Researcher: The target is a HIT domain-containing protein from Mycoplasmatota: MEEIHLTFKKIINRELASEIIYEDEKVIAIMDKFPYNPGHFLVITKNHSVNLKDSKTDDITYAFAKAVELANVRRKEGHFEDFKVVVNNGRDAGQVIDHLHIHIIPFYPKDKKEK

The starting design is a 75-residue minibinder: MTDRERFRAVVDELPERARRALGAAYDEDVARFVRALQDRMRALIRNREDYTDEQWASLKAEQLRGFDEFLEELR

Predicted complex (target, then binder):
């Protein structure tokens, strides 16, 4: 059954609930339901491609720029200071869902209270 | 049993819980997804002291709610 690979398509079509933080004609950004750290979110391309191996360059460029833009908006709002930008590109690199998505993963000081 | 130990026990049981809920729909792709979720949840447990009590409660709830929704979607 390939239902798991349709997860992001269903979110885009509002067939599956999510916490959407941004959306335009090319991407949707949602909070990750399984956050690595508080504030972890995903930027998901609306044009379906499996990952960076088969994505159009324009889609890649737009999605990365938007992911970084959104990360910096949230950073300036005080949600976090440091973050990783990650694409798990391929099964051996940890990709589970076959639909291109960019992770923005905030990181916090080890001795921190809250940020 | 501490709250952390209780959550760890839940995390350890996720594959069996998914198998029971999904039956034949529990294929290799689903198993890989469940494993990835366990890895994320185990990282949260290892880093428990990095979170405030409120952050910890929120992260746990989000993980468990997401897992329940995942099972509902695939049933």
């Amino acid at each position: 059954m390939e239902e798991i690979h349709l997860t992001f398509k269903k979110i885009i079509n509002r067939e599956l609930a999510s916490e959407i933080i941004y959306e335009d004609e090319k991407v949707i950004a949602i909070m990750d339901k399984f956050p690595y750290n508080p504030g972890h979110f995903l930027v998901i391309t609306k044009n379906h491609s499996v990952n960076l191996k088969d994505s159009k360059t324009d889609d890649i460029t737009y999605a990365f720029a938007k992911a970084v833009e959104l990360a910096n908006v949230r950073r300036k709002e005080g949600h976090f200071e440091d973050f990783k930008v990650v694409v798990n590109n391929g099964r051996d690199a940890g990709q589970v869902i076959d639909h291109l998505h960019i992770h923005i993963i905030p990181f916090y000081p080890k001795d921190k209270k809250e940020k | 049993m501490t709250d952390r130990e209780r959550f760890r026990a839940v995390v350890d049981e996720l594959p069996e819980r998914a198998r029971r809920a999904l039956g034949a729909a529990y294929d290799e792709d689903v198993a890989r997804f469940v494993r990835a979720l366990q890895d994320r949840m185990r990282a949260l447990i290892r880093n428990r002291e990095d979170y405030t009590d409120e952050q910890w409660a929120s992260l746990k709830a989000e993980q468990l709610r997401g897992f329940d929704e995942f099972l509902e979607e695939l049933r």

Where do they meet?

Modeller: Binder helices 2 and 3 lie against the target loop from D32 to P38, with further contacts around target I4, H5, R91, V96 and I97. All structures and binding effects here are computed predictions, not experimental measurements.

Researcher: Binder R40, in helix 2, forms a salt bridge with target D32, packs against target F34 and hydrogen-bonds to its backbone. How would you classify R to L at position 40?

Modeller: Affinity-reducing, by prediction, with no reliable placement on the target. Leucine can make neither polar bond, which probably explains the loss.

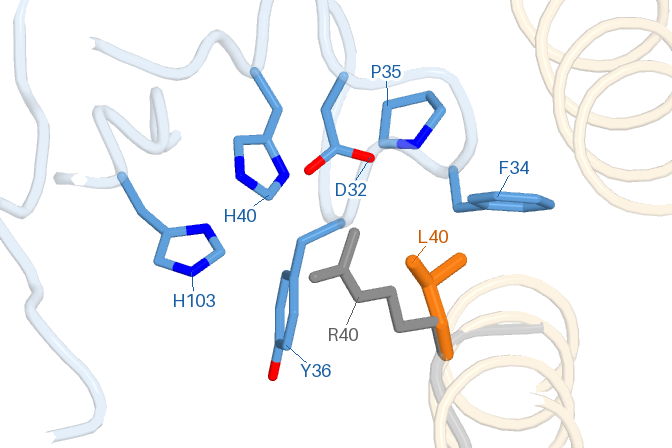
R to L at position 40, overlaid on the parent pose, with the old side chain gray, the new one orange and target residues, including D32 and F34, blue. Only one of the repeated predictions is pictured each time, with dashes for its possible hydrogen bonds; some don't hold up in repeat predictions, and the text doesn't count them.

Researcher: Binder D29, in helix 2, hydrogen-bonds to target H5 and pairs with target R91, while binder Q55, in helix 3, grazes target P38. Do D to W at position 29 and Q to N at position 55 improve the binder?

Modeller: It appears not; predicted binding worsens sharply, and the pose is uncertain. Trading aspartate's polar contacts for a bulky ring may be responsible, but the changes cannot be separated.

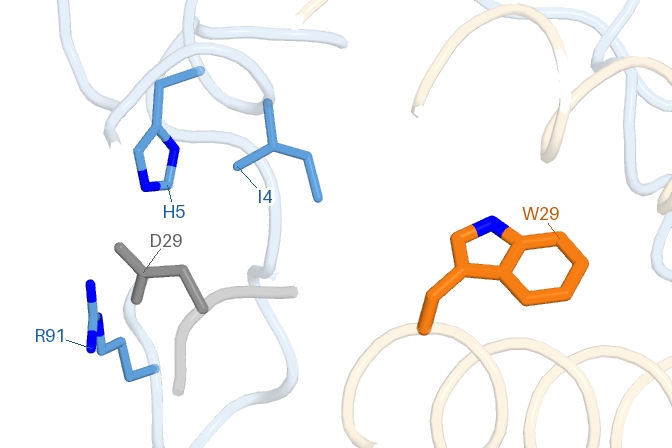
D to W at position 29, overlaid on the parent pose near target I4, H5 and R91.

Researcher: Binder G66, in helix 3, scarcely reaches target K33 and F34. How does binding shift, if at all, with G to A at position 66?

Modeller: It is predicted to shift upward. A66 rests against target F34, although binder E69 loses its salt bridge to target K33. The methyl group plausibly fills a small gap and steadies the helix. This becomes the parent sequence.

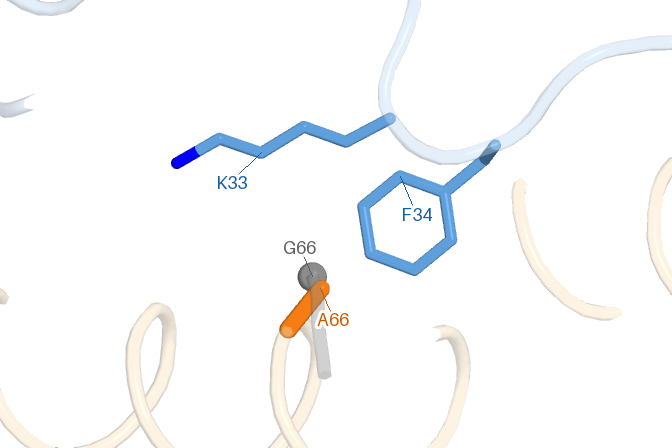
G to A at position 66, beside target K33 and F34.

Researcher: Binder R40 now touches target Y36 as well as D32 and F34. Would R to K at position 40 make a stronger or weaker candidate?

Modeller: Weaker, the prediction suggests. Lysine keeps the bonds to target D32 and F34 but loses the Y36 packing, and binder D29 no longer pairs with target R91. Arginine's broad, flat tip may fit this loop better.

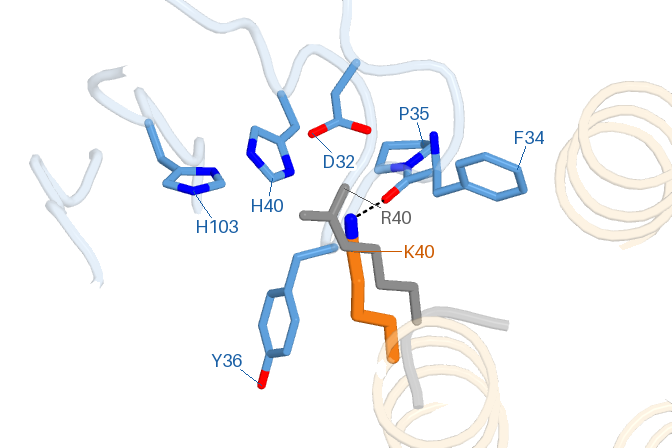
R to K at position 40, with target D32, F34 and Y36.

Researcher: Should R to W at position 40, replacing that same arginine, count as a gain of binding?

Modeller: No, it loses much of its predicted binding and has no dependable pose. Tryptophan offers a flat surface, but it lacks the charge for target D32 and may be too bulky.

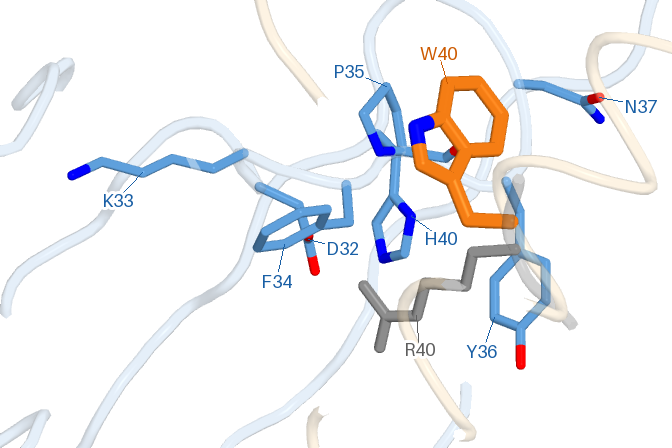
R to W at position 40, overlaid on the parent pose near target D32, F34 and Y36.

Researcher: Binder L37, in helix 2, lies against target F34, and binder F70, in helix 3, against target I4. Is binding better or worse with L to G at position 37 plus F to V at position 70?

Modeller: Far worse, as modelled, with the arrangement unresolved. Both changes remove hydrophobic surface and glycine can loosen a helix, so either could contribute.

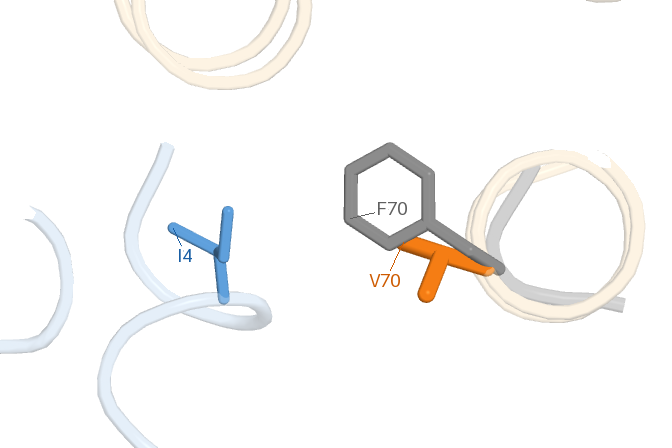
F to V at position 70, beside target I4.

Researcher: Binder E49, in the loop between these helices, just brushes target K113. How would you classify E to D at position 49?

Modeller: Neutral, by prediction. D49 brushes target K115 instead, apparently exchanging one marginal contact for another. The parent sequence keeps E49.

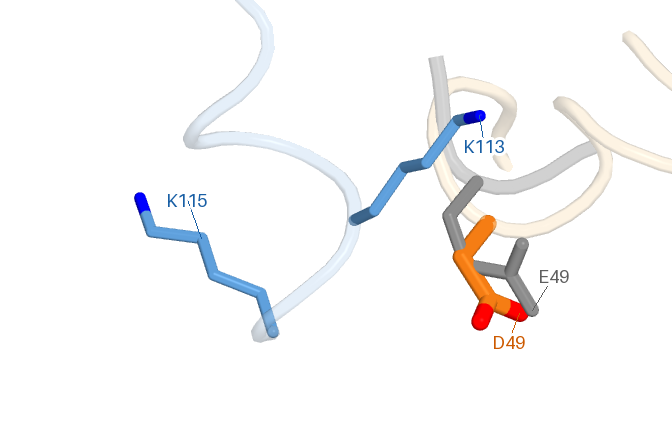
E to D at position 49, with target K113 and K115.

Researcher: Is the binder improved by L to S at position 37 alone, replacing the leucine against target F34?

Modeller: It appears not; computed binding falls steeply, and no clear pose emerges. A small polar serine probably cannot replace leucine's hydrophobic contact with the ring.

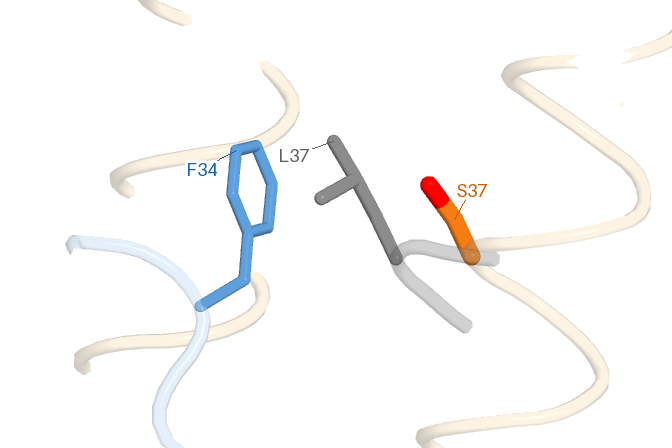
L to S at position 37, beside target F34.

Researcher: Binder R40 and A66 both touch target F34, and the arginine also engages target D32 and Y36. How does binding shift with R to M at position 40 plus A to L at position 66?

Modeller: Sharply downward in the prediction, leaving the placement in doubt. Methionine forfeits the salt bridge and leucine may crowd target F34, though this design isolates neither effect.

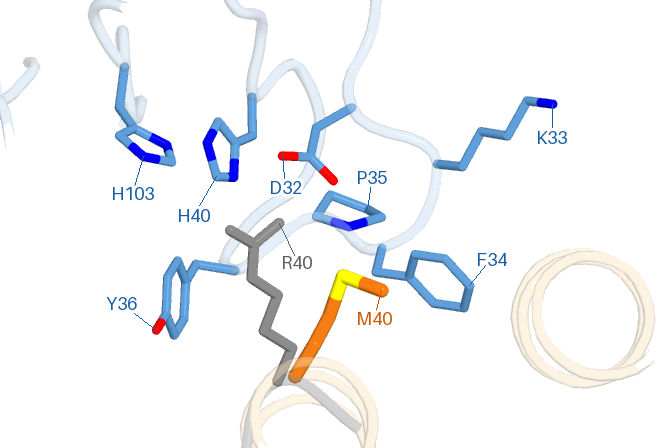
R to M at position 40, overlaid on the parent pose near target D32, F34 and Y36.

Researcher: Binder Q63, in helix 3, hydrogen-bonds to the backbone of target K33 and leans on target F34. Would Q to F at position 63 be stronger or weaker?

Modeller: Much stronger, the prediction suggests. F63 gives up the hydrogen bond but still meets target F34, and contact between the aromatic rings likely helps. Binder F33 gains packing with target F34, binder R48 a hydrogen bond to target N37, and binder E73 a salt bridge to target K33. Binder D29 loses its bridge to target R91. This is the new parent sequence.

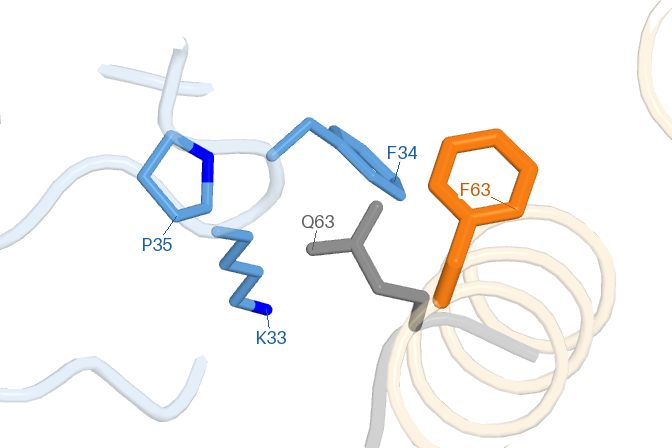
Q to F at position 63, with target K33, F34 and P35.

Researcher: Binder R40 still engages target D32, Y36 and the F34 backbone. Is R to Q at position 40 a gain-of-binding change?

Modeller: No, the predicted loss is large, with no trustworthy pose. Glutamine can hydrogen-bond, but presumably lacks the reach and charge this site favors.

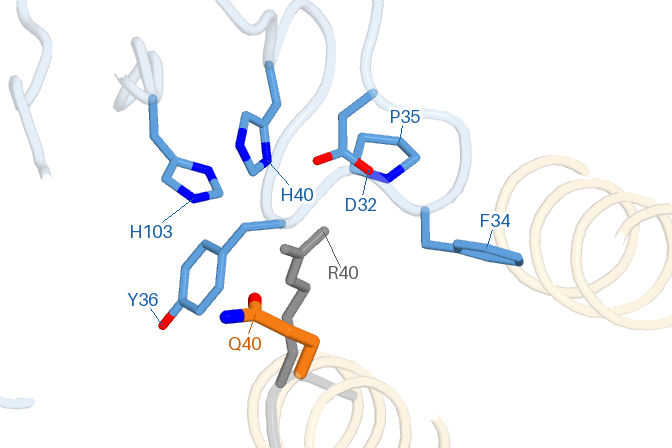
R to Q at position 40, overlaid on the parent pose near target D32, F34 and Y36.

Researcher: Binder A66 sits against target F34. Does A to M at position 66 leave binding better or worse?

Modeller: Much worse, as computed, and the binder cannot be placed with confidence. The space seems to suit a methyl group and little more.

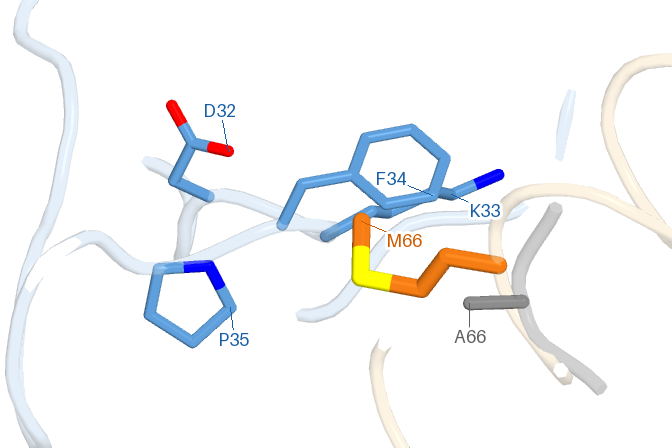
A to M at position 66, overlaid on the parent pose near target K33 and F34.

Researcher: In the current parent sequence, binder E49 has no lasting target contact. How would you classify E to D at position 49 here?

Modeller: Affinity-reducing, by prediction. D49 makes no lasting contact either, but binder R48 loses its hydrogen bond to target N37. That bond was absent from the earlier parent, which may explain why the same change was neutral there.

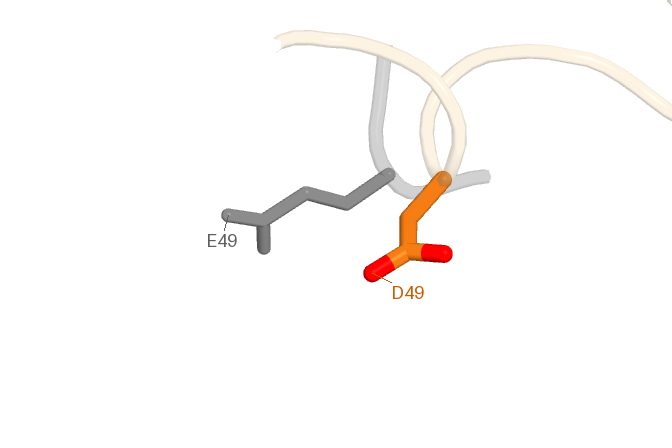
E to D at position 49, with the parent overlaid on the new pose and no target residue close enough to draw.

Researcher: Binder R48 reaches target N37 from that same loop. Does R to D at position 48 improve the binder?

Modeller: It appears not; modelled binding drops greatly, without a settled pose. Aspartate may be too short to keep the hydrogen bond, and it adds negative charge beside binder E49 and D50.

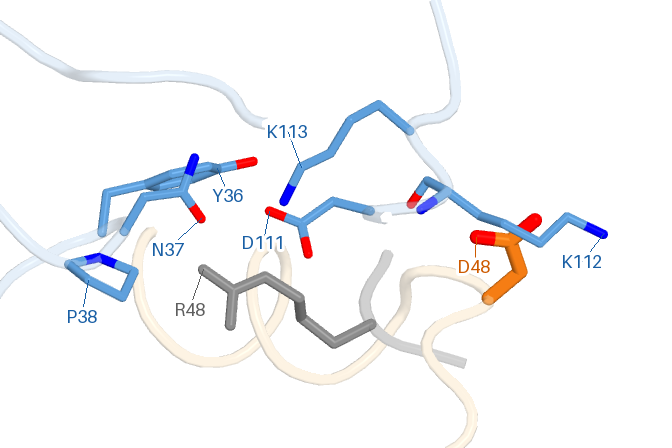
R to D at position 48, overlaid on the parent pose near target Y36, N37 and P38.

Researcher: Binder loop residue D27 touches target M1 and hydrogen-bonds to its backbone. Binder L44, in helix 2, skims target P35 and Y36. How does binding shift with D to S at position 27 plus L to V at position 44?

Modeller: Upward, in the prediction. S27 hydrogen-bonds to target E2, V44 settles against target Y36, and binder F33 gains contact with target I97. Removing a negative charge near E2 could help, as could a snugger fit at Y36, but neither is isolated. Both changes enter the parent sequence.

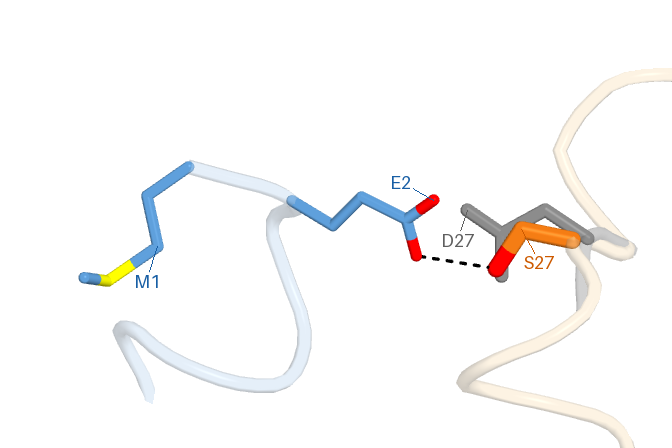
D to S at position 27, with target M1 and E2.

Researcher: Binder L74, in helix 3, rests on target E3 and I4. Would L to Y at position 74 be stronger or weaker?

Modeller: Far weaker, the prediction suggests. Tyrosine keeps both contacts and adds a hydrogen bond to target T7, while binder R48 loses its bond to target N37. These contacts do not readily explain so large a drop.

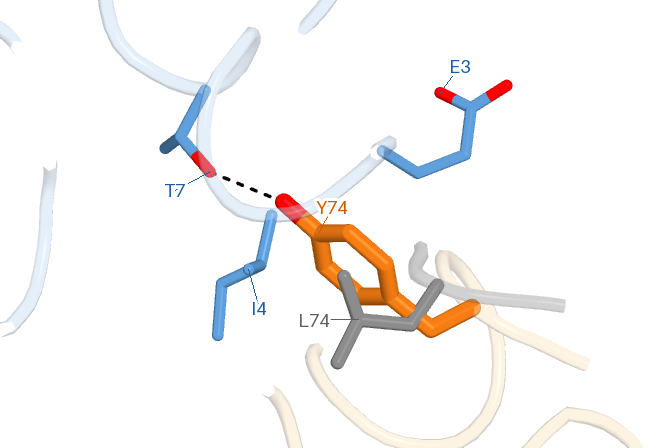
L to Y at position 74, with target E3, I4 and T7.

Researcher: Binder loop residues E49 and D50 make no consistent target contact. Do E to M at position 49 and D to L at position 50 together gain binding?

Modeller: No, they lose a great deal of predicted binding. M49 stays free and L50 only grazes target N37 and Y108. Binder R40 and Y51 gain packing with target F34 and P38, respectively. However, binder N47 and R48 lose hydrogen bonds to target Y36, and binder F33 leaves target I97. The hydrophobic pair may reshape the binder's loop.

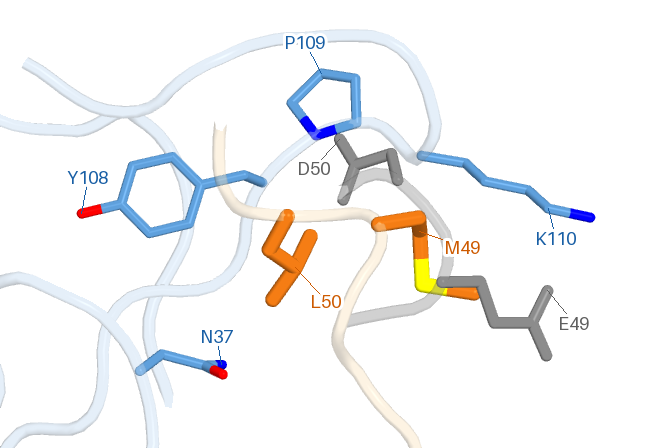
E to M at position 49 and D to L at position 50, with the parent overlaid on the new pose near target N37 and Y108.

Researcher: Binder M41, in helix 2, contacts target F34. Does M to L at position 41 leave binding better or worse?

Modeller: Worse, as modelled. L41 has no persistent target contact, perhaps because branched leucine lacks methionine's flexible reach.

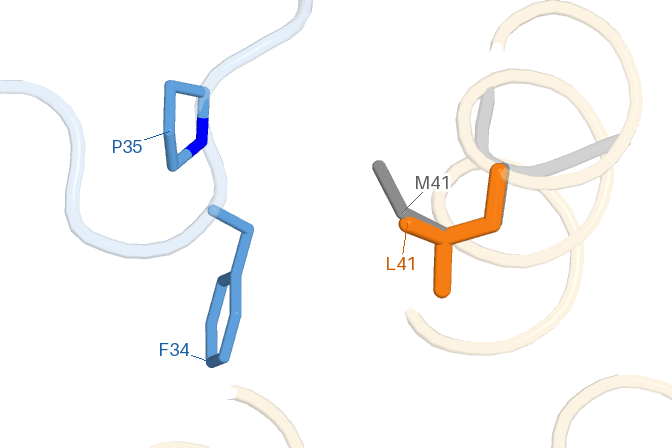
M to L at position 41, with target F34 and P35.

Researcher: Which design is best overall?

Modeller: The one combining G to A at position 66, Q to F at position 63, D to S at position 27 and L to V at position 44. Its interface is confidently modelled, and it is predicted to bind far better than the start: MTDRERFRAVVDELPERARRALGAAYSEDVARFVRALQDRMRAVIRNREDYTDEQWASLKAEFLRAFDEFLEELR

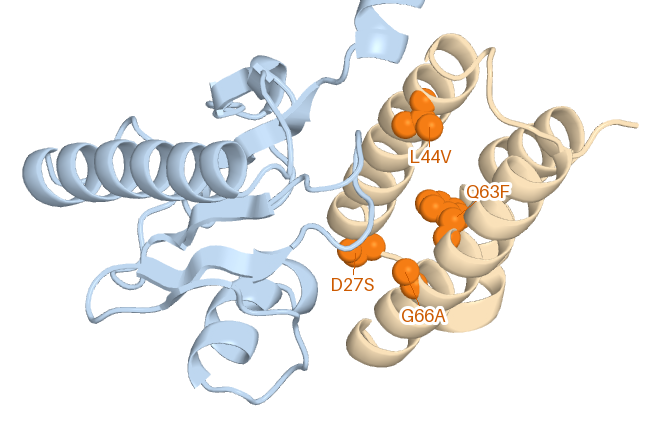
The final complex, with the target pale blue, the binder pale orange and side chains that differ from the start as orange spheres.

Researcher: What does this target want from a binder?

Modeller: The predictions favor a close hydrophobic fit around target F34, built from binder L37, a flexible M41, an aromatic F63 and a small A66. Binder F33, F67 and F70 complete that surface, with F33, F70 and L74 covering target I4. At binder position 40 they favor arginine, which joins target D32, Y36 and the F34 backbone; even lysine falls short. They also favor binder R48 bonding to target Y36 and N37, and binder S27 and V44 as a pair.

They weigh against replacing either arginine, putting a small polar residue at binder position 37, or placing leucine at 41, a long side chain at 66 or tyrosine at 74. Binder D29 and the acidic E49 and D50 look safest left alone, although the evidence for D29 and D50 comes only from paired changes.